# A nanobody against the methyltransferase CbiT

A phenylalanine on a helix of CbiT, the decarboxylating precorrin-6Y C5,15-methyltransferase of Methanobrevibacter, lay where all three binding loops of a starting nanobody met. Every structure and binding effect described here was predicted by computation, and none was measured.

Target: MIKDFDFINTCDISGFIKEEIRAIALYKSDVSKEDIVLDINCGIGEISTEFSKLSKEVYCIDEDNTAIEFSKTNIEKHGDIDKVKFINQDPLSAIRSIIDFDIAIIKANDDNIGEIIEEIHNRINSKGRIIILTNILDFALMSVNKLDELLYNPTISQIDVSKGQQLNKGVKLISDNPMTMIYVKKR

Starting nanobody: EVQLVESGGGLVQPGGSLTLSCAASGSTSDIYMMAWYRQAPGKKRELVAGILPDGDTIYMDSVKGRFTISRDNAKNSVYLQMNSLRAEDTAVYYCAAVRPRIFRFSPYWGQGTLVTVSS

Computed backbone of the complex, before any changes:
């Protein structure tokens, strides 16, 4: 596990997935050295960094060139860069270009999440695991509705993390915005 | 609101050097990164280099070791030192003030300055 402060960009910007949430995602994914992983809307590459050390291969996908360059820098420093392929394309085009994958980690950041989920469902290998992460309620509901339509029974978790902040008079607990994690496994 | 004014573009021979300058004015308190982007004809605009408030930097692979981004907080200015220029570096270079959005980055752009490297 990589600590949050080890990444370039330690500010909570662009929906950086904190280390506690990454730990839960790694556990639920049941990742192995045989798995091919998609990191969809990779941001600063924190998910790809973690999975690159534990999987066969990671596709680090973002339509934003800035995200891809941050991800390269972080994975070079802390991950296994030789296991990562970068795709600077929109998620749908990127998914369609990939023949074979076992795990998909999706940051839901736009109203196209239902289309992304459907494309992944149609292409992911049997026993594939899909994890959707968002702190936007509308995108969480869209994800659940699409998964219901596709006849999954999704596991839906709200994960709240509070961290101690040292003050002159003691320690104050500061909460992060809650993260919704939606998990399914393809049969 | 932030205003960005680029300067320093021009015509240069391969192997030459240029320094691009960007003067920033207005509100900068919500800016996550100051950056240089470039756009060659028929290509998408792409990140060249960025500098964060703590001084951390990021560079695209093709410019590592040749380009250096820096800033002068007293002058509220950002610079791109470009050395060992190549024909493929020919582009319009844009200064950008980059703000975060939901799982993405949102740049504010300057007007651009043309860099031409004759082959």
């Amino acid at each position: 596990m990589i600590k949050d402060f080890d990444f370039i960009n330690t500010c909570d910007i662009s929906g950086f997935i904190k280390e506690e949430i990454r730990a839960i995602a790694l556990y639920k994914s049941d990742v192995s050295k045989e798995d091919i992983v998609l990191d969809i809307n990779c941001g600063i590459g924190e998910i790809s960094t973690e999975f690159s050390k534990l999987s066969k291969e990671v596709y680090c996908i973002d339509e934003d060139n800035t995200a891809i360059e941050f991800s390269k820098t972080n994975i070079e420093k802390h991950g296994d860069i030789d296991k990562v392929k970068f795709i600077n394309q929109d998620p749908l085009s990127a998914i369609r270009s990939i023949i074979d994958f076992d795990i998909a980690i999706i940051k839901a950041n736009d109203d196209n999440i239902g289309e992304i989920i459907e494309e992944i469902h149609n292409r992911i290998n049997s026993k594939g695991r899909i994890i959707i992460l968002t702190n936007i309620l509308d995108f969480a509901l869209m994800s659940v509705n699409k998964l219901d339509e596709l006849l999954y029974n999704p596991t839906i978790s709200q994960i709240d993390v509070s961290k101690g902040q040292q003050l002159n008079k003691g320690v104050k607990l500061i909460s992060d915005n809650p993260m919704t994690m939606i998990y399914v496994k393809k049969r | 609101e932030v205003q960005l004014v680029e300067s320093g573009g021009g015509l240069v021979q391969p192997g030459g050097s240029l320094t691009l300058s960007c003067a920033a004015s207005g509100s900068t308190s919500d800016i996550y990164m100051m950056a240089w982007y470039r756009q060659a004809p028929g290509k998408k605009r792409e990140l060249v280099a960025g500098i964060l408030p703590d001084g951390d930097t990021i560079y695209m692979d093709s410019v590592k070791g040749r380009f250096t981004i820096s800033r002068d907080n007293a002058k509220n200015s950002v610079y791109l030192q470009m050395n060992s220029l190549r024909a493929e570096d020919t582009a319009v270079y844009y200064c950008a003030a980059v703000r975060p959005r939901i799982f993405r980055f949102s740049p504010y752009w300057g007007q651009g300055t043309l860099v031409t490297v004759s082959s």

Residues are numbered sequentially along each chain, not by an antibody scheme. That phenylalanine, target Phe70, was surrounded by the binder's Tyr32 and Met33 (CDR1), Leu52 and Ile58 (CDR2), and Phe105 (CDR3). Each candidate carried swaps in the nanobody and was compared with the baseline, the best design up to that point.

## Arg101Gln + Phe105Tyr

Arg101 grazed target Ser14, while Phe105 lay against target Thr66, Ala67 and Phe70. Predicted binding was far weaker. No reliable pose emerged, and neither swap could be blamed alone.

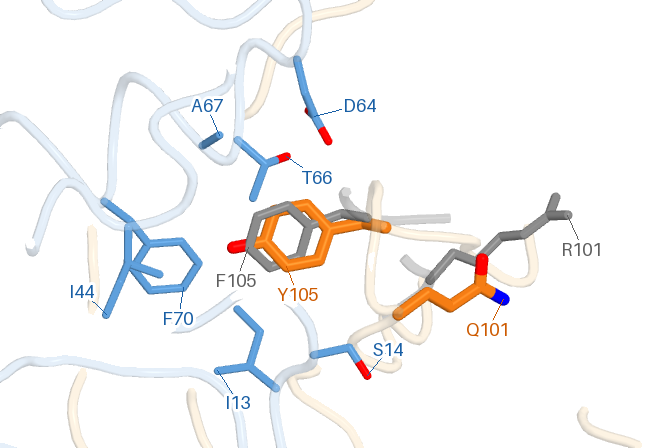
Arg101Gln + Phe105Tyr near target Ser14, Thr66 and Phe70, with old side chains gray, new ones orange and target residues blue. These views use one predicted model apiece and draw its polar contacts as dashes; the text follows the consensus of the predictions, so the two can differ.

## Asp54Asn + Ser106Leu

Neither original residue touched the target consistently. The candidate had stronger predicted binding and became the baseline. The new side chains made no lasting contacts either, leaving the gain unexplained.

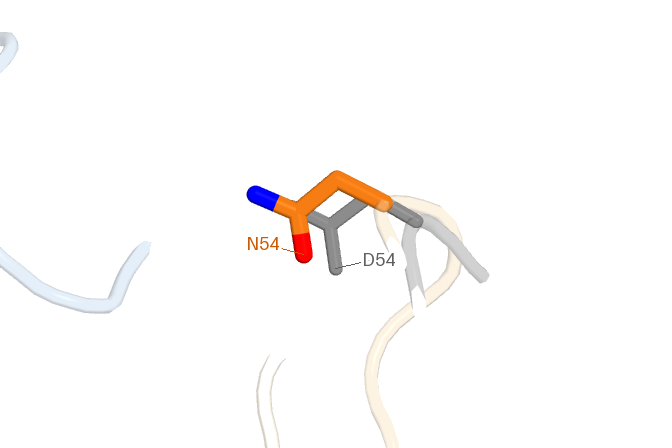
Asp54Asn, with no target residue near enough to draw.

## Pro100Trp + Phe105Trp

Pro100 rested on target Ile13 and Ser14, and Phe105 on the helix bearing target Phe70. Predicted binding weakened. In a different pose, Trp100 met target Asp4 and Phe5, and Trp105 met target Asp4, Asn9, Cys11 and Phe16. Two indole rings may have been too bulky for the original arrangement.

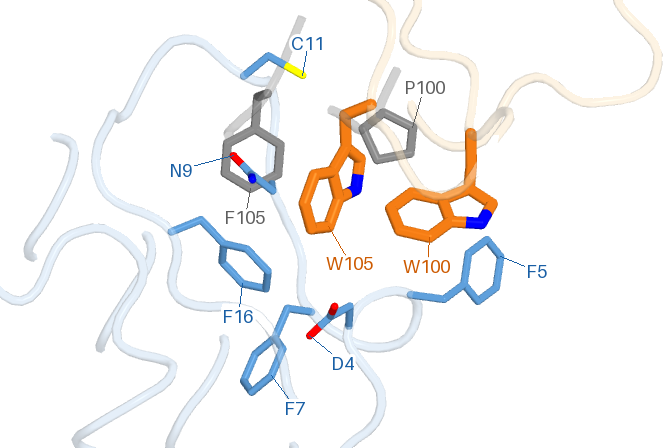
Pro100Trp + Phe105Trp near target Asp4, Phe5 and Phe16, with the old binder overlaid on the new pose.

## Arg101Glu

Arg101 only brushed target Ile13 and Ser14. Reversing its charge gave weaker predicted binding. The nanobody docked differently, with Glu101 just reaching target Phe5, so the arginine may have influenced the pose indirectly.

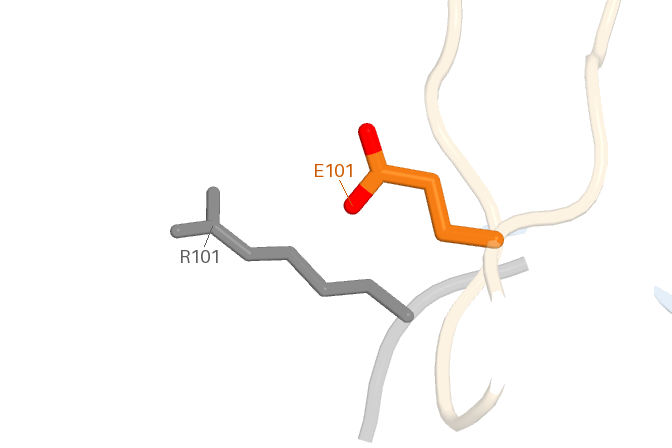
Arg101Glu, with the old binder overlaid on the new pose and no target residue near enough to draw.

## Tyr32Leu

Tyr32 hydrogen-bonded to target Asn9 and also leaned on target Ile13 and Phe70. With leucine, predicted binding was stronger, and the swap was kept. Leu32 gave up Asn9 but retained both hydrophobic partners, while binder Phe103 gained target Met179 and binder Phe105 gained target Gly43. The smaller side chain perhaps let CDR3 settle closer.

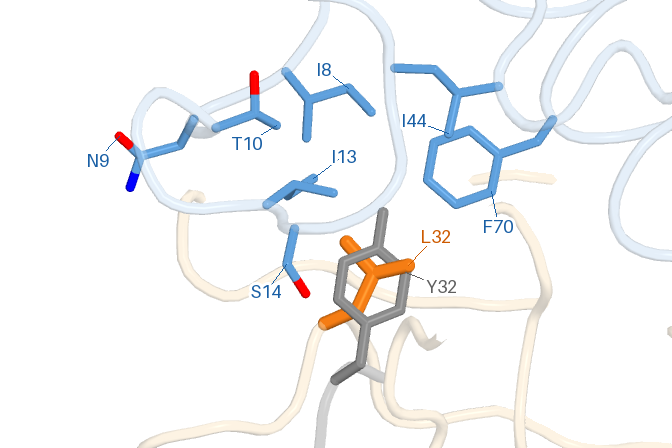
Tyr32Leu beside target Asn9, Ile13 and Phe70.

## Phe103Tyr

Phe103 occupied a pocket formed by target Gly15, Ile17, Lys107, Asn109, Leu133, Thr134 and Met179. Predicted binding was essentially unchanged, so the baseline stood. Tyr103 lost much of that packing but hydrogen-bonded to target Asn135 and, backbone to backbone, to target Ser14. Polar gains apparently offset nonpolar losses.

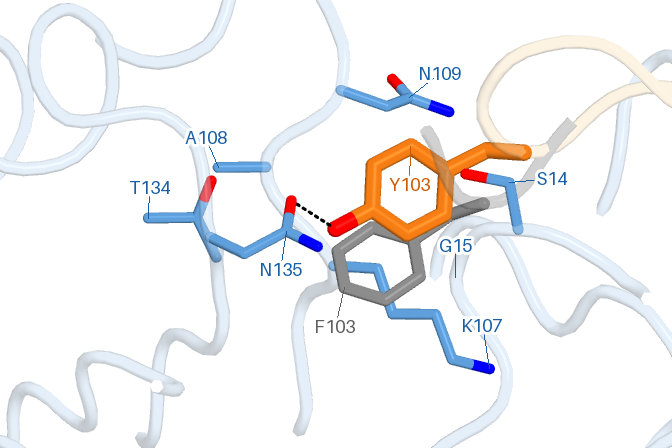
Phe103Tyr among target Gly15, Asn109 and Asn135.

## Asn54Asp + Ile102Ala + Phe105Tyr

By now Asn54 touched target Asn9, Ile102 met target Asn109 and Ile136, and Phe105 nestled among target Gly43, Ile44, Thr66, Ala67 and Phe70. Together the swaps weakened predicted binding. Asp54 lost its contact, Ala102 merely grazed target Ile13, and Tyr105 kept only Ala67. Thinner packing across the three positions was a plausible cause.

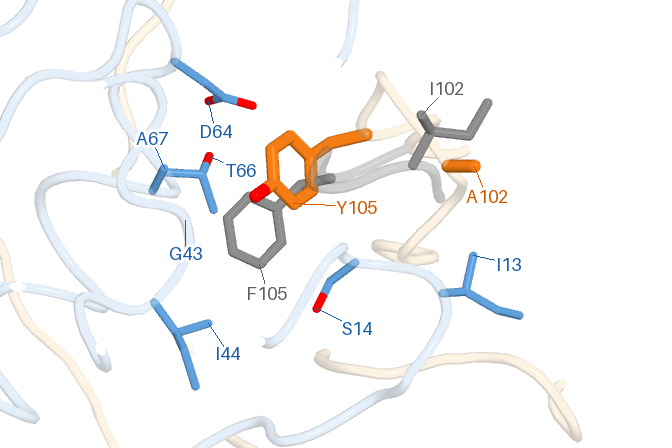
Ile102Ala and Phe105Tyr near target Ile13, Ile44 and Ala67.

## Arg101Glu on the Leu32 baseline

In this baseline, Arg101 had no persistent target partner. Predicted binding was weaker with glutamate. The pose changed again, placing Glu101 at the edge of target Phe5. An effect on loop shape or long-range electrostatics seemed likelier than a lost contact.

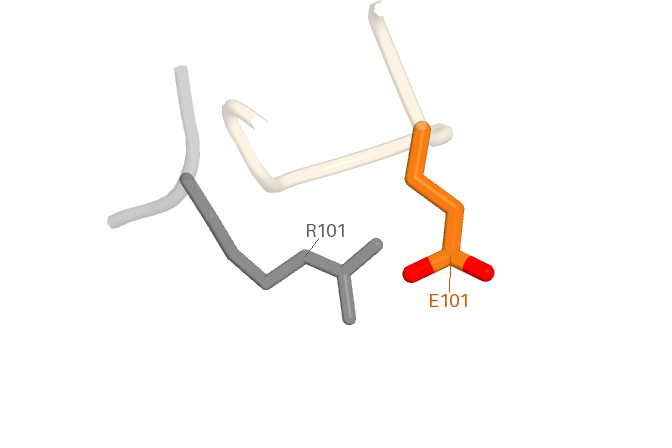
Arg101Glu, with the earlier binder superimposed on the new pose and no target residue within drawing range.

## Phe103Met + Arg104Lys

Phe103 filled its pocket, while Arg104 hydrogen-bonded to the backbone of target Asn109 and formed a salt bridge with target Asp110. The pair gave weaker predicted binding. Met103 made a backbone hydrogen bond with target Ser14 but packed only against target Gly15 and Asn109, and Lys104 kept just the salt bridge. Losing either the flat ring or arginine's extra hydrogen-bond donors could have mattered.

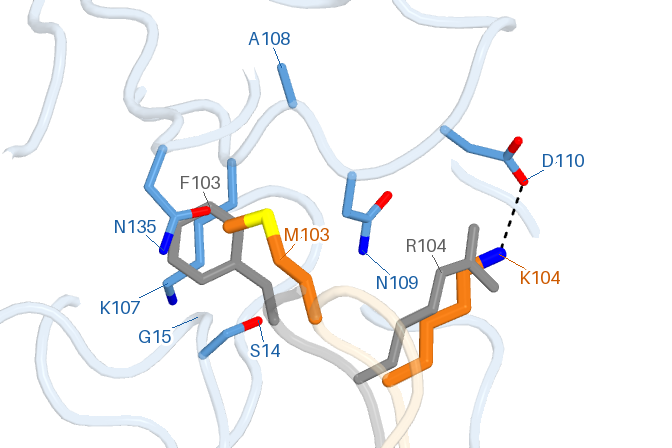
Phe103Met + Arg104Lys near target Gly15, Asn109 and Asp110.

## Ile58Ser

Ile58 lay across target Glu69, Phe70 and Thr73. This single swap made predicted binding far weaker. No dependable pose was found, probably because small, polar serine could not cover the helix face as isoleucine had.

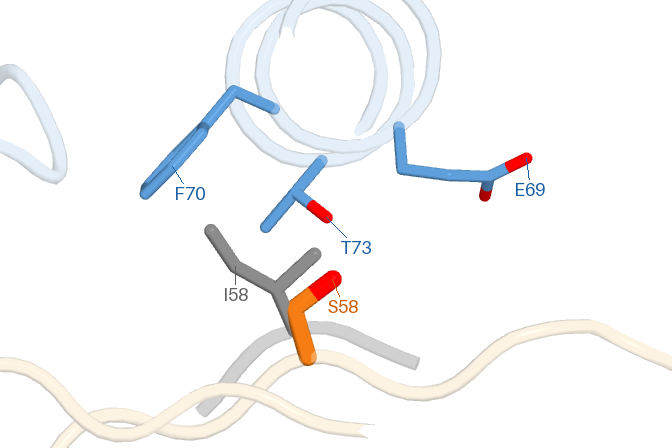
Ile58Ser beside target Glu69, Phe70 and Thr73.

## Ile102Thr + Phe105Tyr

Ile102 touched target Asn109 and Ile136, and Phe105 sat between the target helix and the Gly43–Ile44 loop. Predicted binding strengthened, and both swaps entered the baseline. Thr102 only skimmed target Ile13. Tyr105 retained the helix contacts, added target Ser14, and formed a hydrogen bond with target Asn9 and a backbone one with target Asp64. Those bonds may have helped, although tyrosine had also appeared in two weaker candidates, suggesting that context mattered.

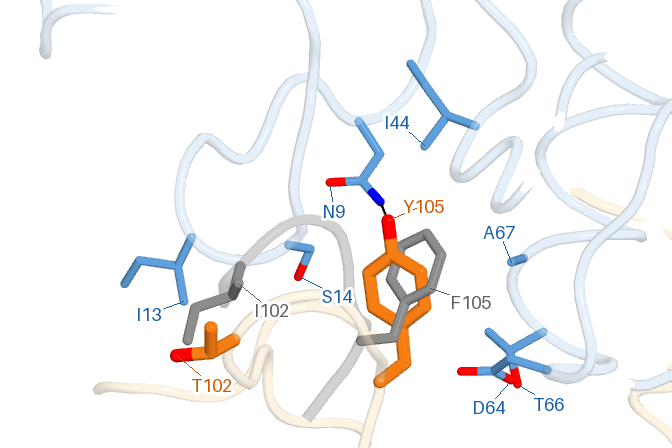
Ile102Thr + Phe105Tyr near target Asn9, Ile13 and Asp64.

## Asp56Ile + Tyr59Phe + Arg104Lys

Asp56 rested on target Ile8, Tyr59 brushed target Glu69 and Thr73, and Arg104 now shared a backbone hydrogen bond with target Ser14. The result was far weaker predicted binding. Ile56 still touched Ile8 and Phe59 remained peripheral, but Lys104 lost the bond, and binder Phe103 lost a backbone bond to target Ile13. Looser CDR3 anchoring may have contributed.

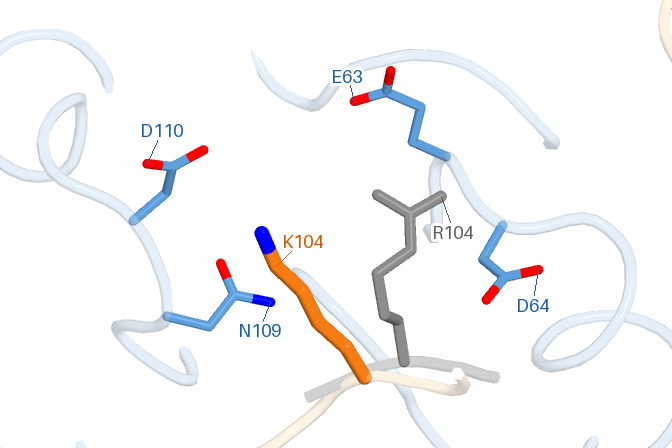
Arg104Lys near target Asp64, Asn109 and Asp110.

## Ile58Val + Arg104Ser

Ile58 covered target Phe70 and Thr73, and Arg104 had its backbone bond with target Ser14. Predicted binding became much weaker. The candidate could not be placed reliably. Valine is only one carbon smaller, so the helix fit may have been exacting, but the serine could equally have been responsible.

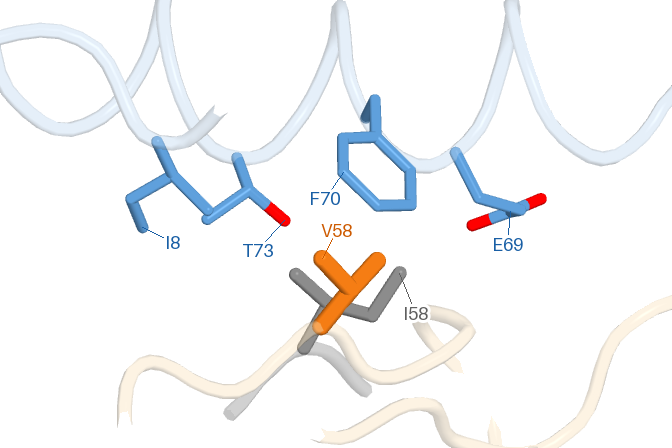
Ile58Val beside target Phe70 and Thr73.

## Leu32Trp + Pro100Leu + Tyr105Ala

Leu32 touched target Asn9, Pro100 touched target Cys11, and Tyr105 bridged Asn9 and the target helix. Predicted binding was far weaker for this trio. In a shifted pose, Trp32 bonded to Asn9 and met target Thr10, Ile13, Ile44 and Phe70, Leu100 met Ile13, and Ala105 scarcely reached target Asp64. The new contacts seemingly could not compensate for the missing ring at 105.

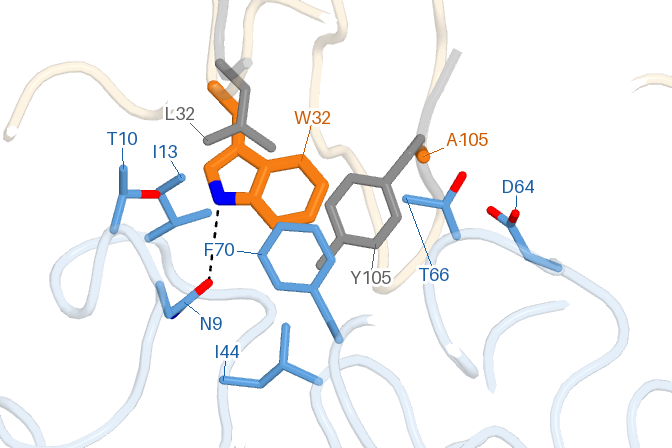
Leu32Trp and Tyr105Ala near target Asn9, Asp64 and Phe70.

## Asp56Asn + Ile58Phe

Asp56 lay against target Ile8, and Ile58 against target Phe70 and Thr73. Much weaker predicted binding followed. There was no trustworthy pose to inspect. A phenyl ring might have crowded the helix, though the lost charge at 56 could also have counted.

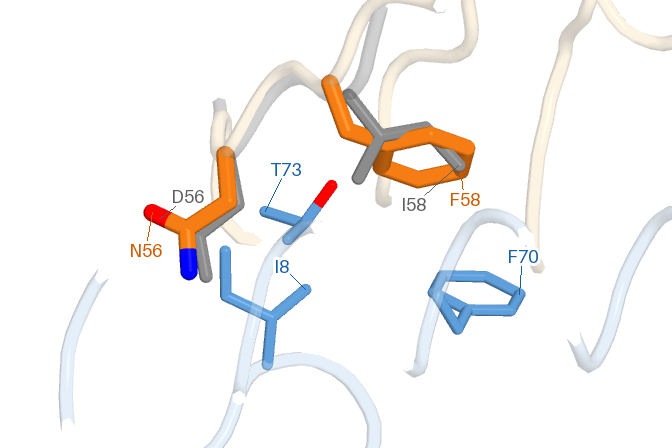
Asp56Asn + Ile58Phe overlaid on the earlier pose, near target Ile8, Phe70 and Thr73.

## Pro100Leu + Arg104Tyr + Tyr105Phe

Pro100 contacted target Cys11, Arg104 bonded with target Ser14, and Tyr105 with target Asn9 and Asp64. Predicted binding was stronger, making this candidate the baseline. The pose shifted: Leu100 spread over target Ile13, Gly15 and Phe16, Phe105 regained target Gly43 and Ile44 alongside the helix, and Tyr104 had no regular partner. Added hydrophobic packing plausibly outweighed the lost hydrogen bonds, but no swap was isolated.

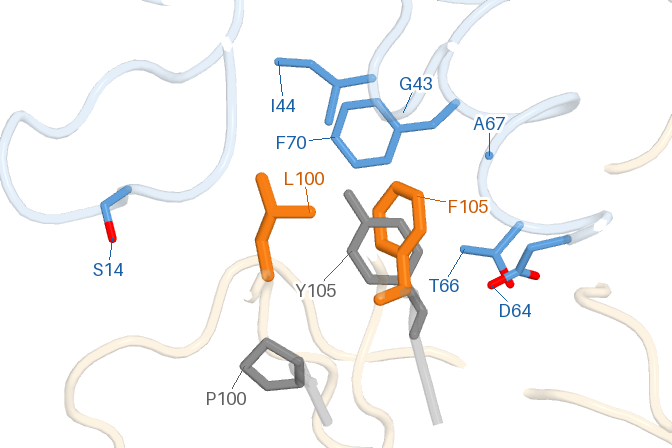
Pro100Leu and Tyr105Phe near target Ser14, Ile44 and Phe70.

## Phe105Leu

Phe105 touched target Gly43, Ile44, Thr66, Ala67 and Phe70. Leucine left predicted binding weaker. It reached only Thr66 and Ala67, suggesting that this recess needed a ring's breadth as well as hydrophobicity.

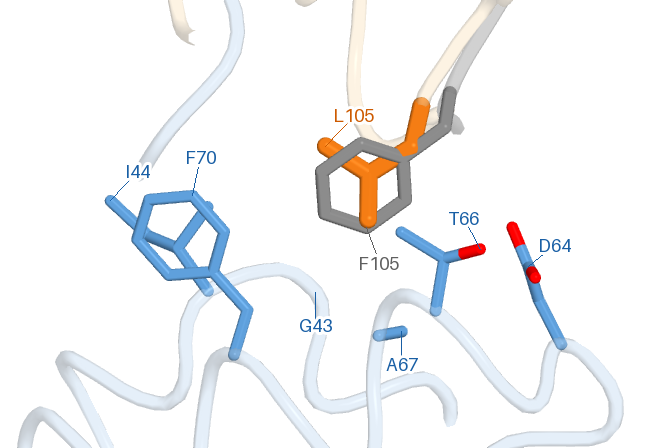
Phe105Leu among target Ile44, Thr66, Ala67 and Phe70.

## Thr102Lys + Phe105Tyr

Thr102 rested on target Ile136, and Phe105 sat in its recess. Predicted binding turned far weaker. No convincing pose resulted. A long, charged side chain beside Ile136 may have fitted poorly, or the tyrosine hydroxyl may have lacked a partner here.

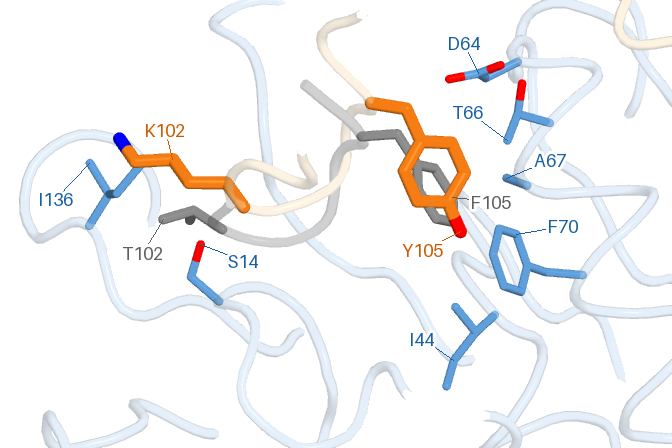
Thr102Lys + Phe105Tyr near target Ile44, Phe70 and Ile136.

## The design and its site

The best design was the candidate made by Pro100Leu + Arg104Tyr + Tyr105Phe. Relative to the start it carried Tyr32Leu + Asp54Asn + Pro100Leu + Ile102Thr + Arg104Tyr + Ser106Leu, with far stronger predicted binding and a confidently modelled interface.

Final nanobody: EVQLVESGGGLVQPGGSLTLSCAASGSTSDILMMAWYRQAPGKKRELVAGILPNGDTIYMDSVKGRFTISRDNAKNSVYLQMNSLRAEDTAVYYCAAVRLRTFYFLPYWGQGTLVTVSS

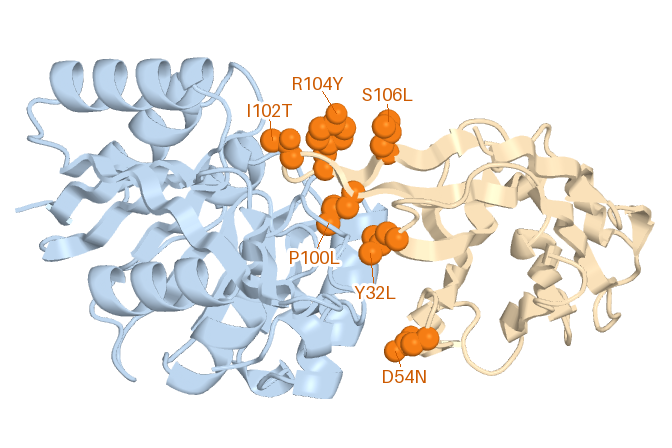
The final complex, with the target pale blue, the binder pale orange and side chains that differ from the start as orange spheres.

The predictions favored a hydrophobic collar around target Phe70, built from binder Leu32, Met33, Leu52, Ile58 and Phe105. Position 105 called for a six-membered aromatic ring, with tyrosine succeeding in only one combination. Binder Phe103 provided a second anchor near target Ile17 and Met179, where tyrosine fared about equally. The best design also laid leucine at 100 over the target's Ile13–Phe16 loop and a compact threonine at 102 against target Ile136. Polar contacts lined the rim, joining binder Tyr37, Asn54, Asp56 and Asp61 to target Thr66, Asn9, Lys77 and Lys72, respectively.

The predictions most clearly disfavored serine at binder position 58, glutamate at 101 and leucine at 105. Other replacements of Ile58, lysine at 102 or 104, and alanine or tryptophan at 105 also accompanied weaker predicted binding, though they were tried only in combination.